# Side-chain replacements in a minibinder against a Brevibacillus RHS repeat protein

The target is an RHS repeat protein from Brevibacillus, or possibly one domain of it: NIQTDRFGKVTDKEVTDGSTFQRWTLRYDANGQLVYLRDPENNVNEYGYDGLGNLVTVVENGTTSAVYTYNALSWKLSEKNPETKAEQYTYDKNGSVKTFQDKNGVLFS

The starting binder has 88 residues: SEYEINLILYPKDGEIYVRVSIIIDGDEENEKLIADLPIEMPGVWSIIEKRLKKDLSPRAARKAVLDRLELARNKLGGMVPDEDFKLN

A model of the two together, with the target as the first chain:
Amino acid sequence: NIQTDRFGKVTDKEVTDGSTFQRWTLRYDANGQLVYLRDPENNVNEYGYDGLGNLVTVVENGTTSAVYTYNALSWKLSEKNPETKAEQYTYDKNGSVKTFQDKNGVLFS
Amino acid sequence: SEYEINLILYPKDGEIYVRVSIIIDGDEENEKLIADLPIEMPGVWSIIEKRLKKDLSPRAARKAVLDRLELARNKLGGMVPDEDFKLN
């Protein structure tokens, strides 16, 4: 049996008879972009976007875990995570990846 | 309009149920139940998407379902691609 509030929403404090449940909470901005996600373990991800809708930041439990940059065509130029070198991309005129630098700083052509 | 979607998985009668509700513009007193159905029911996510379209645009309803497919059904053998999380 699961206890619920008046709208059928299960709360963490109302587990009865040994039942368990898992809850996710997702919040969206007025443009429909996902800005907040809480998982059943209370891990909170927050997402930031630029004016073109590109994902620019991911914050995990209050700590920035990813930062992305883009060129004017919204092609990804870099991804930076803690404690690693940034991944970096260059592109040819057709949008194909020309070079890639990985998180260890190794360049691929 | 801003909105919050709550997804809950819970055991009932030997099955796992998915319960989905929505709060529009922070109006918690009018939280609306979208579905409370067995997660293995054929077409359950299509039903949820159809019901969300009563309150959300088709694109927003589809994205909400895709976001939850990844979270609720990782065992489906695939992750939602990064493009589907990025509405550009």

The site is the edge of a beta sheet. The binder's first strand runs antiparallel to it, with Tyr3, Ile5, Leu7 and Leu9 making backbone hydrogen bonds to target Tyr28, Leu26, Trp24 and Gln22, respectively. The binder's second helix lies over side chains of the same target strand.

All structures and effects described here are computational predictions, not measurements. Each variant is built on the best design so far, the incumbent, and compared with it. Replacements carry forward only when their variant becomes the incumbent.

## Glutamate in place of Tyr3, tyrosine in place of Asn88

This pair is predicted to be very harmful, leaving no reliable pose. Binder Tyr3 packs against target Tyr28, whereas Asn88 has no steady partner. Trading an aromatic ring for a carboxylate is the likelier cause, though the two replacements are not separated.

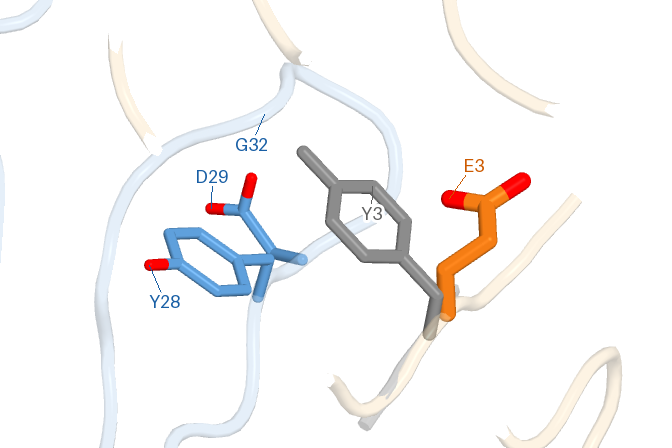
Glutamate (orange) in place of Tyr3 (gray), overlaid on the earlier pose, with target Tyr28, Asp29 and Gly32 (blue). Throughout, dashed lines are the polar contacts of just the one model drawn; a bond that most other predictions lack is treated as absent in the text.

## Phenylalanine in place of Ile5

Phenylalanine here is predicted to diminish binding sharply. Binder Ile5 pairs with the backbone of target Leu26 and rests against target Tyr28, but the variant cannot be placed with confidence. Both side chains are hydrophobic, so the trouble is probably size or shape.

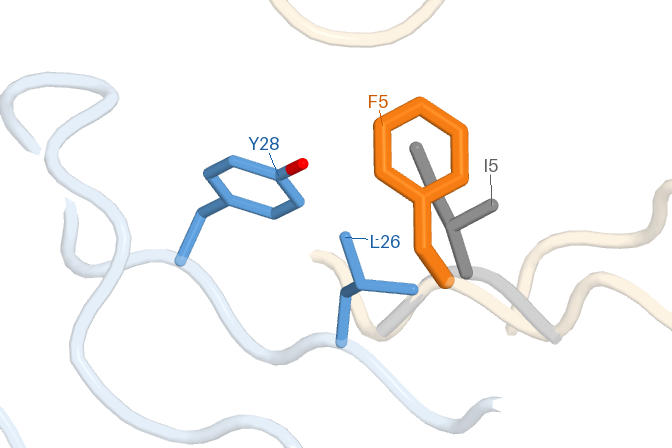
Phenylalanine in place of Ile5, overlaid beside target Leu26 and Tyr28.

## Arginine in place of Glu29

The charge reversal is predicted to be harmful. Glu29, in a binder loop, only grazes target Phe7, yet with arginine the pose becomes uncertain. So slight a contact does not explain the loss.

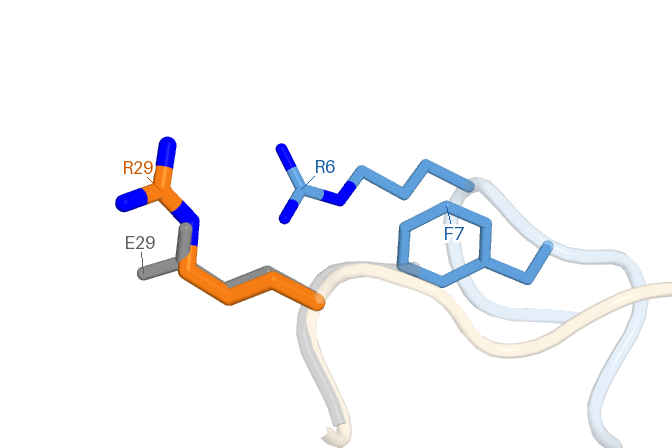
Arginine in place of Glu29, overlaid near target Arg6 and Phe7.

## Phenylalanine in place of Tyr3, tryptophan in place of Phe85

Together these are predicted to diminish binding greatly, and no dependable pose emerges. Phenylalanine keeps the ring that meets target Tyr28, while binder Phe85 has no lasting target contact. The lost hydroxyl may matter, or tryptophan may disturb the binder's own fold.

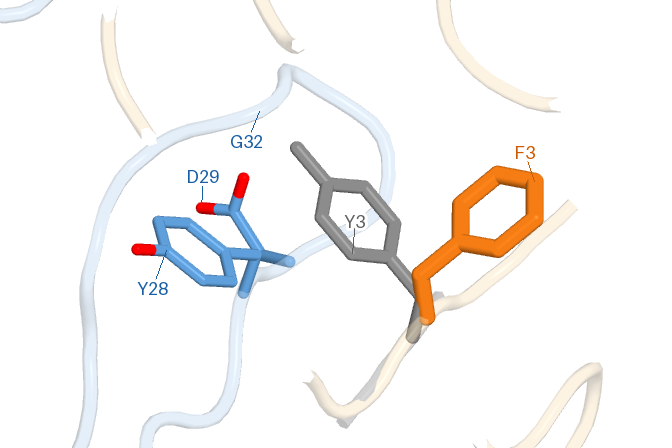
Phenylalanine in place of Tyr3, overlaid with target Tyr28, Asp29 and Gly32.

## Proline in place of Ser1, leucine in place of Glu4

This combination is predicted to be severely harmful. Binder Ser1 brushes target Asp29 and Ala30, while binder Glu4 lies against target Thr25 and Arg27, forming a salt bridge with the latter. Leucine cannot pair charges, which may contribute to the unsettled pose, as may proline.

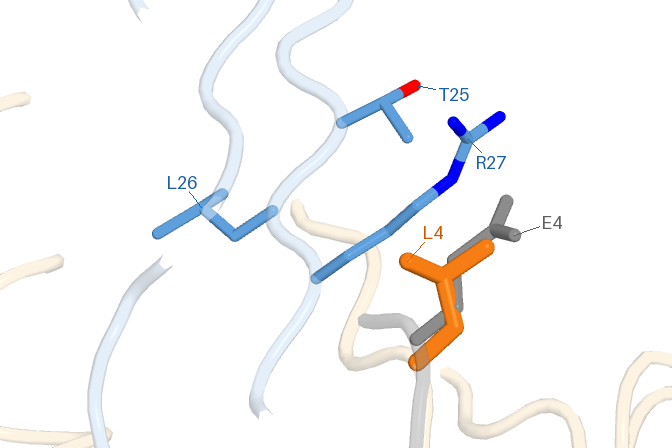
Leucine in place of Glu4, overlaid across from target Thr25, Leu26 and Arg27.

## Tyrosines in place of Asn6 and Leu7, histidine in place of Glu28

The three are predicted to diminish binding steeply, with no trustworthy pose. In the incumbent, Asn6 hydrogen-bonds to target Thr25, Leu7 meets target Trp24 through backbone and side chain, and Glu28 has no steady contact. Adjacent tyrosines plausibly crowd both faces of the paired strands.

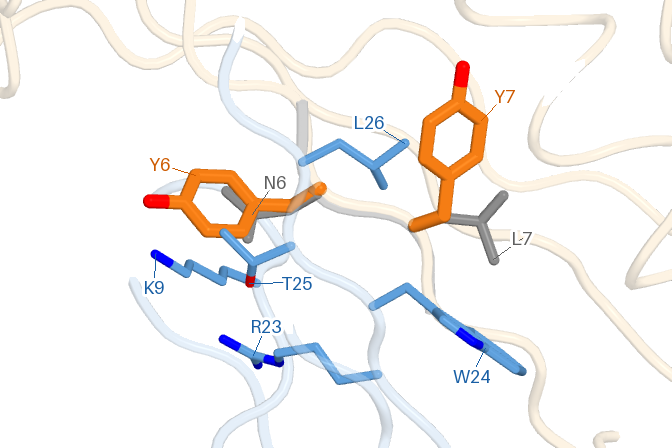
Tyrosines in place of Asn6 and Leu7, overlaid with target Lys9 and Arg23 through Leu26.

## Isoleucine in place of Glu31

This replacement is predicted to be very harmful. Binder Glu31 sits in a loop near the like charge of target Asp5, so removing it might seem a relief, yet the pose loses its definition. The contacts offer no explanation.

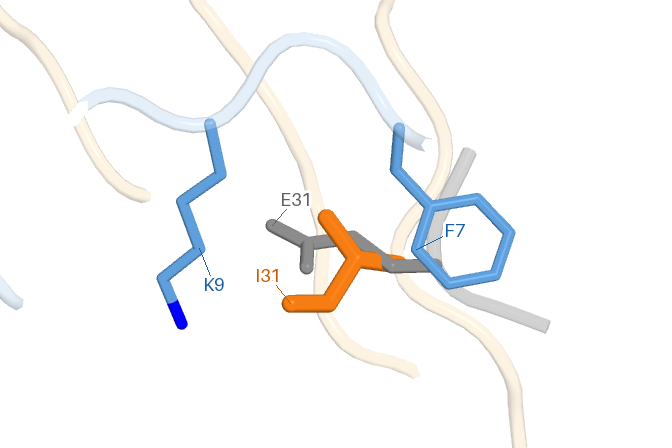
Isoleucine in place of Glu31, overlaid near target Phe7 and Lys9.

## Leucine in place of Glu29, serine in place of Ala64

These two are predicted to diminish binding heavily. Binder Glu29 skims target Phe7, and Ala64, on the binder's second helix, skims target Tyr28. Neither marginal contact accounts for the failure to find a convincing pose.

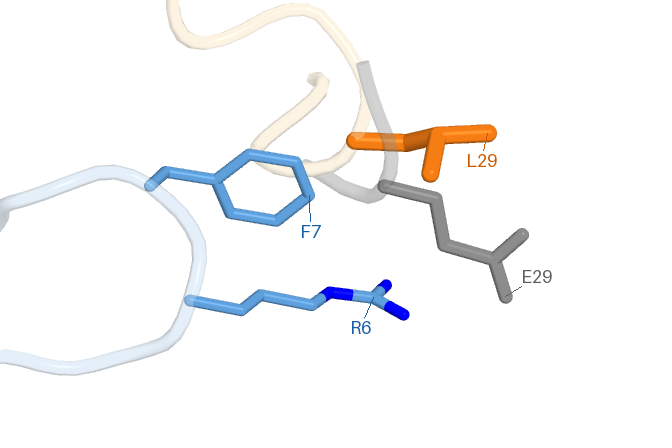
Leucine in place of Glu29, overlaid near target Arg6 and Phe7.

## Isoleucine in place of Pro11

Isoleucine is predicted to be highly harmful here. Pro11, at the far end of the binder's first strand, lightly touches target Ile2 and Thr20. Although isoleucine usually suits strands, the variant has no reliable placement, for reasons the contacts leave open.

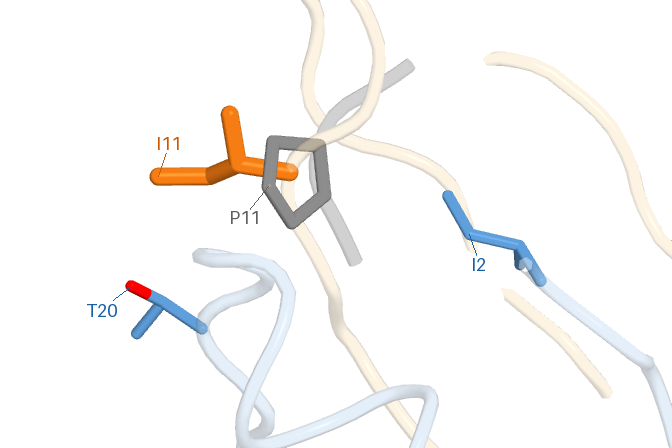
Isoleucine in place of Pro11, with target Ile2 and Thr20.

## Aspartates in place of Glu4 and Asn88, methionine in place of Asn6

This set is predicted to diminish binding drastically, leaving the pose in doubt. The shorter Asp4 on the binder may not reach target Arg27, and methionine cannot reproduce asparagine's hydrogen bond to target Thr25. Binder Asn88 has no steady contact to lose, but no single replacement can be blamed.

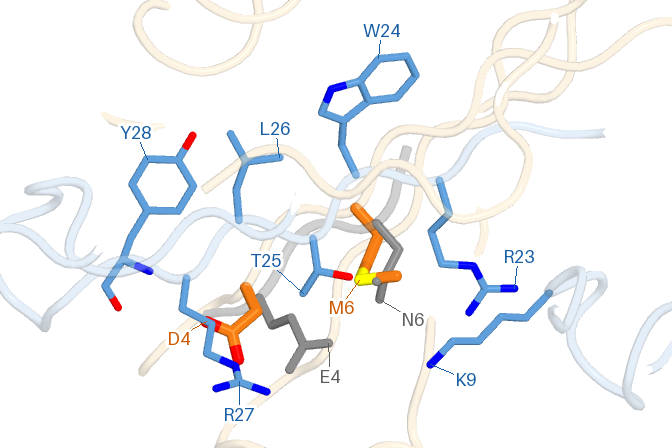
Aspartate in place of Glu4 and methionine in place of Asn6, overlaid with target Lys9 and Arg23 through Tyr28.

## Alanine in place of Lys63, arginine in place of Asp67

The two helix replacements are predicted to be strongly harmful. Binder Lys63 grazes target Tyr28, Gly32 and Leu34, and binder Asp67 hydrogen-bonds to that tyrosine. No firm pose remains, perhaps because a long, positive donor cannot stand in for a short, negative acceptor.

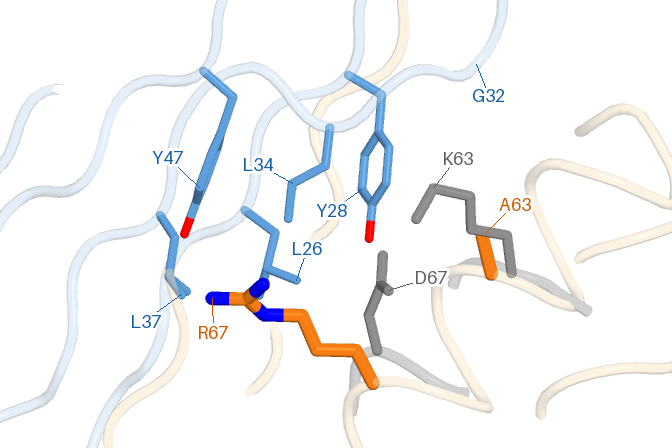
Arginine in place of Asp67 and alanine in place of Lys63, overlaid with target residues including Leu26, Tyr28 and Leu34.

## Glycine in place of Ser1, tyrosine in place of Lys75

This pair is predicted to boost binding, and the variant becomes the incumbent. Binder Gly1 brushes target Asp29 and Ala30 just as serine does. On the binder's second helix, Lys75 has no steady partner, whereas Tyr75 packs against target Gln22 and Trp24 in a shifted pose. A broad ring covering the tryptophan and its neighbour is the likelier source of the gain, though it is not tested alone.

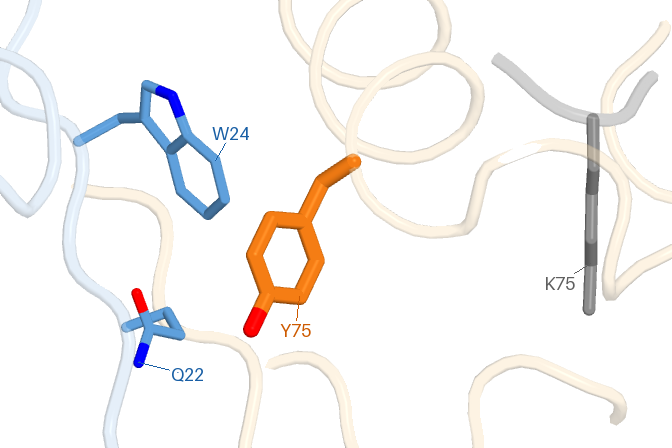
Tyrosine in place of Lys75, with target Gln22 and Trp24 and the old binder laid onto the new pose.

## Phenylalanine in place of Tyr3, arginine in place of Tyr10

Replacing both tyrosines is predicted to be very harmful, and the complex becomes ill defined. Binder Tyr3 lies against target Tyr28, and binder Tyr10 against target Phe21. Arginine gives up an aromatic pairing, but this is also the second poor variant with phenylalanine at binder position 3, so either could be responsible.

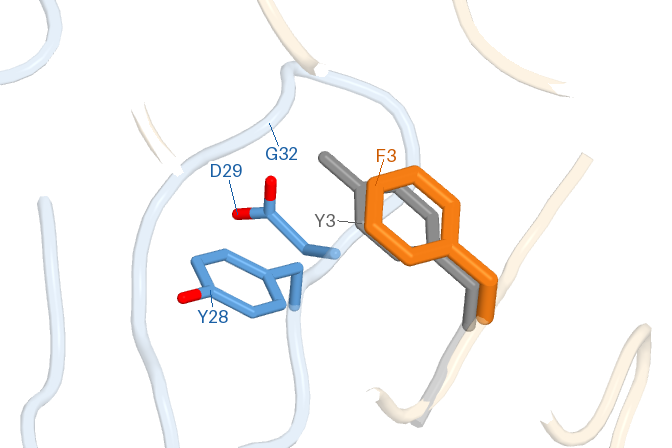
Phenylalanine in place of Tyr3, overlaid beside target Tyr28, Asp29 and Gly32.

## Glutamate in place of Met79

Glutamate is predicted to be helpful, and it joins Gly1 and Tyr75 in the incumbent. Neither side chain in this binder loop makes steady contact with the target, so the interface does not explain the gain. A charged residue may simply suit the loop better.

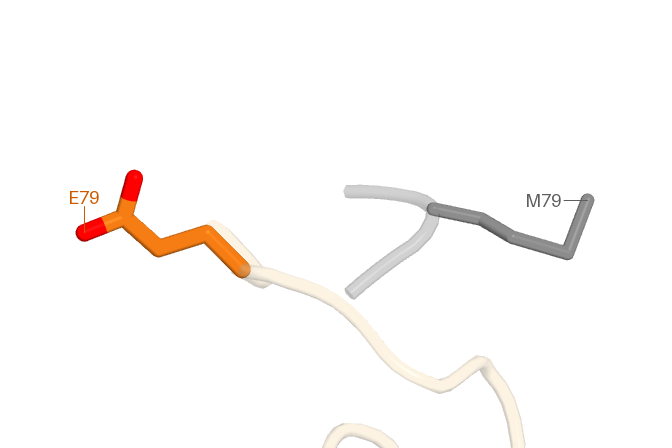
Glutamate in place of Met79, with the old binder laid onto the new pose and no target residue close enough to draw.

## Glutamine in place of Glu4, alanine in place of Leu9

These replacements are predicted to diminish binding substantially. Binder Gln4 packs against target Thr25 and Arg27 as glutamate does in the incumbent. Binder Ala9 keeps the backbone hydrogen bond to target Gln22 but loses leucine's contact with target Trp24, and binder Lys63 moves its packing from target Tyr28 to Gly32. Uncovering part of the tryptophan seems the most probable cost.

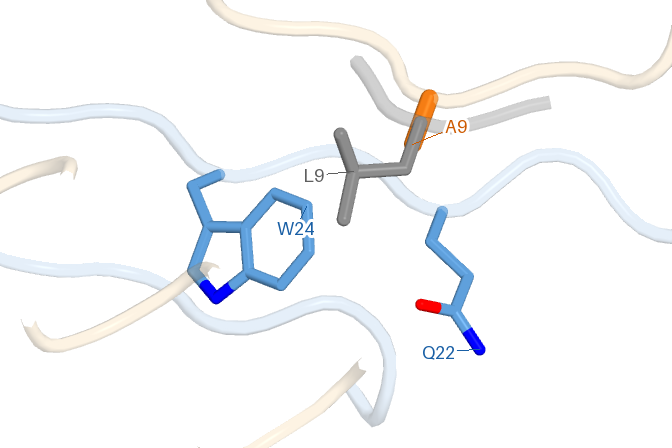
Alanine in place of Leu9, with target Gln22 and Trp24.

## Glutamine in place of Glu4, glutamate in place of Pro11, asparagine in place of Asp84

The trio is predicted to be harmless but no improvement, so the incumbent stays. Binder Gln4 keeps its packing and hydrogen-bonds to target Arg27. Binder Glu11 only skims target Ser19 and Thr20, and binder position 84 still has no steady partner. Since glutamine is tolerated here, suspicion for the preceding loss falls more heavily on the alanine.

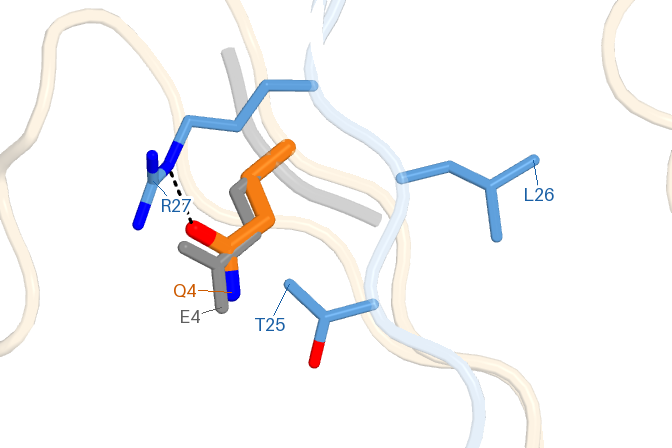
Glutamine in place of Glu4, with target Thr25, Leu26 and Arg27.

## Leucine in place of Ala64

The larger side chain is predicted to diminish binding. Like alanine, it only grazes target Tyr28, but the pose shifts. That tyrosine loses its packing with binder Ile5 and Lys63 and its hydrogen bond with binder Arg68. The added bulk appears to pry neighbours away without supplying a good contact of its own.

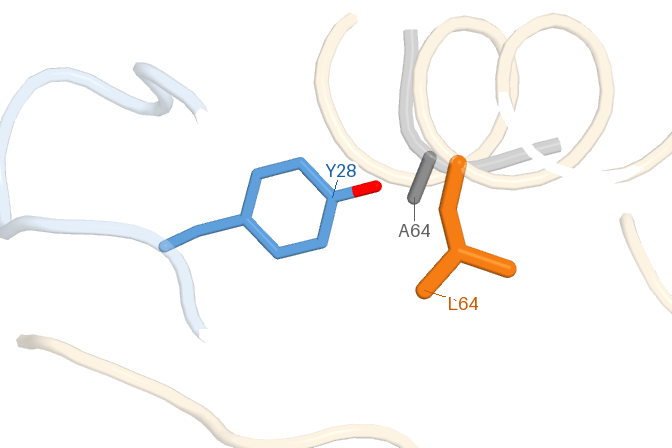
Leucine in place of Ala64, with target Tyr28.

## Valine in place of Leu9, threonine in place of Glu31, phenylalanine in place of Leu71

This combination is predicted to be severely harmful and yields no credible pose. In the incumbent, both leucines press against target Trp24, with Leu71 also reaching target Leu26, while Glu31 just brushes target Arg23. Reshaping two side chains around the tryptophan could spoil the fit, although the earlier loss at binder position 31 makes threonine a suspect too.

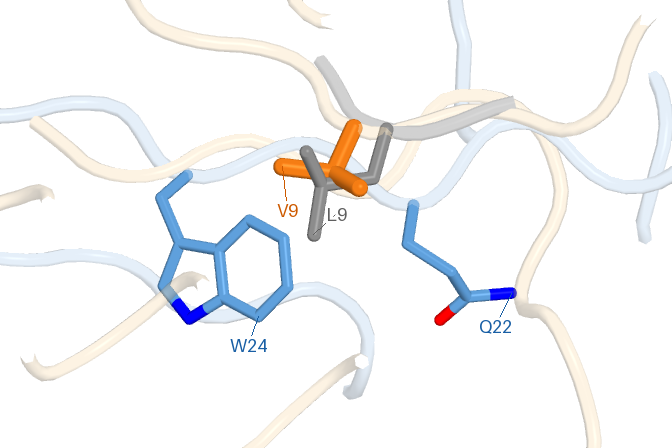
Valine in place of Leu9, overlaid with target Gln22 and Trp24.

## Glutamate in place of Pro11, arginine in place of Glu40, leucine in place of Arg68

Together these are predicted to boost binding, and all three enter the incumbent. Binder Leu68 gives up arginine's hydrogen bond to target Tyr28 but still packs against target Leu26, a natural hydrophobic match. Binder Glu11 only grazes target Thr20, and binder Arg40 has no steady contact. Elsewhere, binder Glu31 gains packing with target Phe7, while binder Lys63 loses its packing with target Tyr28. The leucine is an appealing explanation, but the credit belongs to the set.

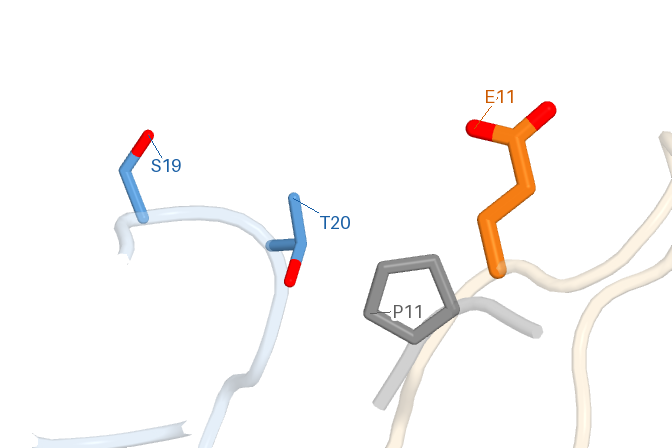
Glutamate in place of Pro11, with target Ser19 and Thr20.

## The design with Gly1, Glu11, Arg40, Leu68, Tyr75 and Glu79

The best design overall is: GEYEINLILYEKDGEIYVRVSIIIDGDEENEKLIADLPIRMPGVWSIIEKRLKKDLSPRAARKAVLDLLELARNYLGGEVPDEDFKLN

It is predicted to bind far better than the starting binder, and its interface is modelled with confidence.

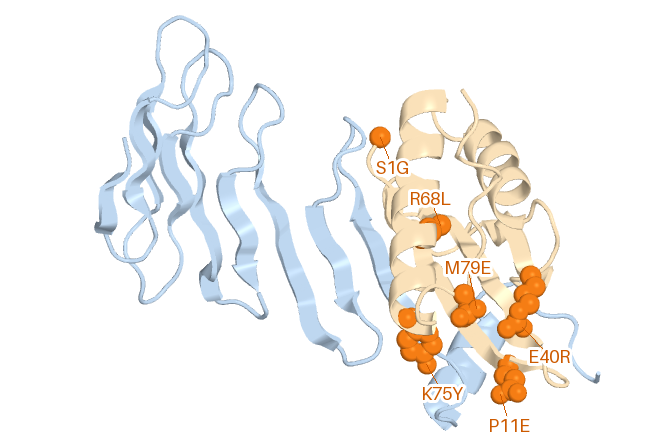
The final complex, with the target pale blue, the binder pale orange and side chains that differ from the start as orange spheres.

## What this target wants from a binder

The predictions favor a strand that extends the target's sheet, pairing binder positions 3, 5, 7 and 9 with target Tyr28, Leu26, Trp24 and Gln22. Backbone pairing alone seems insufficient. The preferred binder sets Tyr3 and Ile5 against target Tyr28, and Leu7 and Leu9 against target Trp24.

On the strand's other face, they favor glutamate at binder position 4 opposite target Arg27, with glutamine apparently tolerated. Binder Asn6 supplies hydrogen bonds to target Arg23 and Thr25, and binder Ile8 and Tyr10 cover target Phe21.

From the second helix, the favored arrangement has binder Asp67 hydrogen-bonding to target Tyr28, binder Leu68 and Leu71 covering the hydrophobic patch around target Leu26, and binder Tyr75 reaching target Gln22 and Trp24.

The predictions argue against extra bulk at binder positions 5 and 64, isoleucine at 11 or 31, and arginine at 29. Less certainly, because the replacements come in combinations, they discourage altering binder Tyr3, shortening Leu9, enlarging Asn6 or reversing the charge of Asp67. Binder loops also deserve care, since the predictions prefer glutamate to the alternatives tried at positions 29, 31 and 79, even where it makes little or no contact with the target.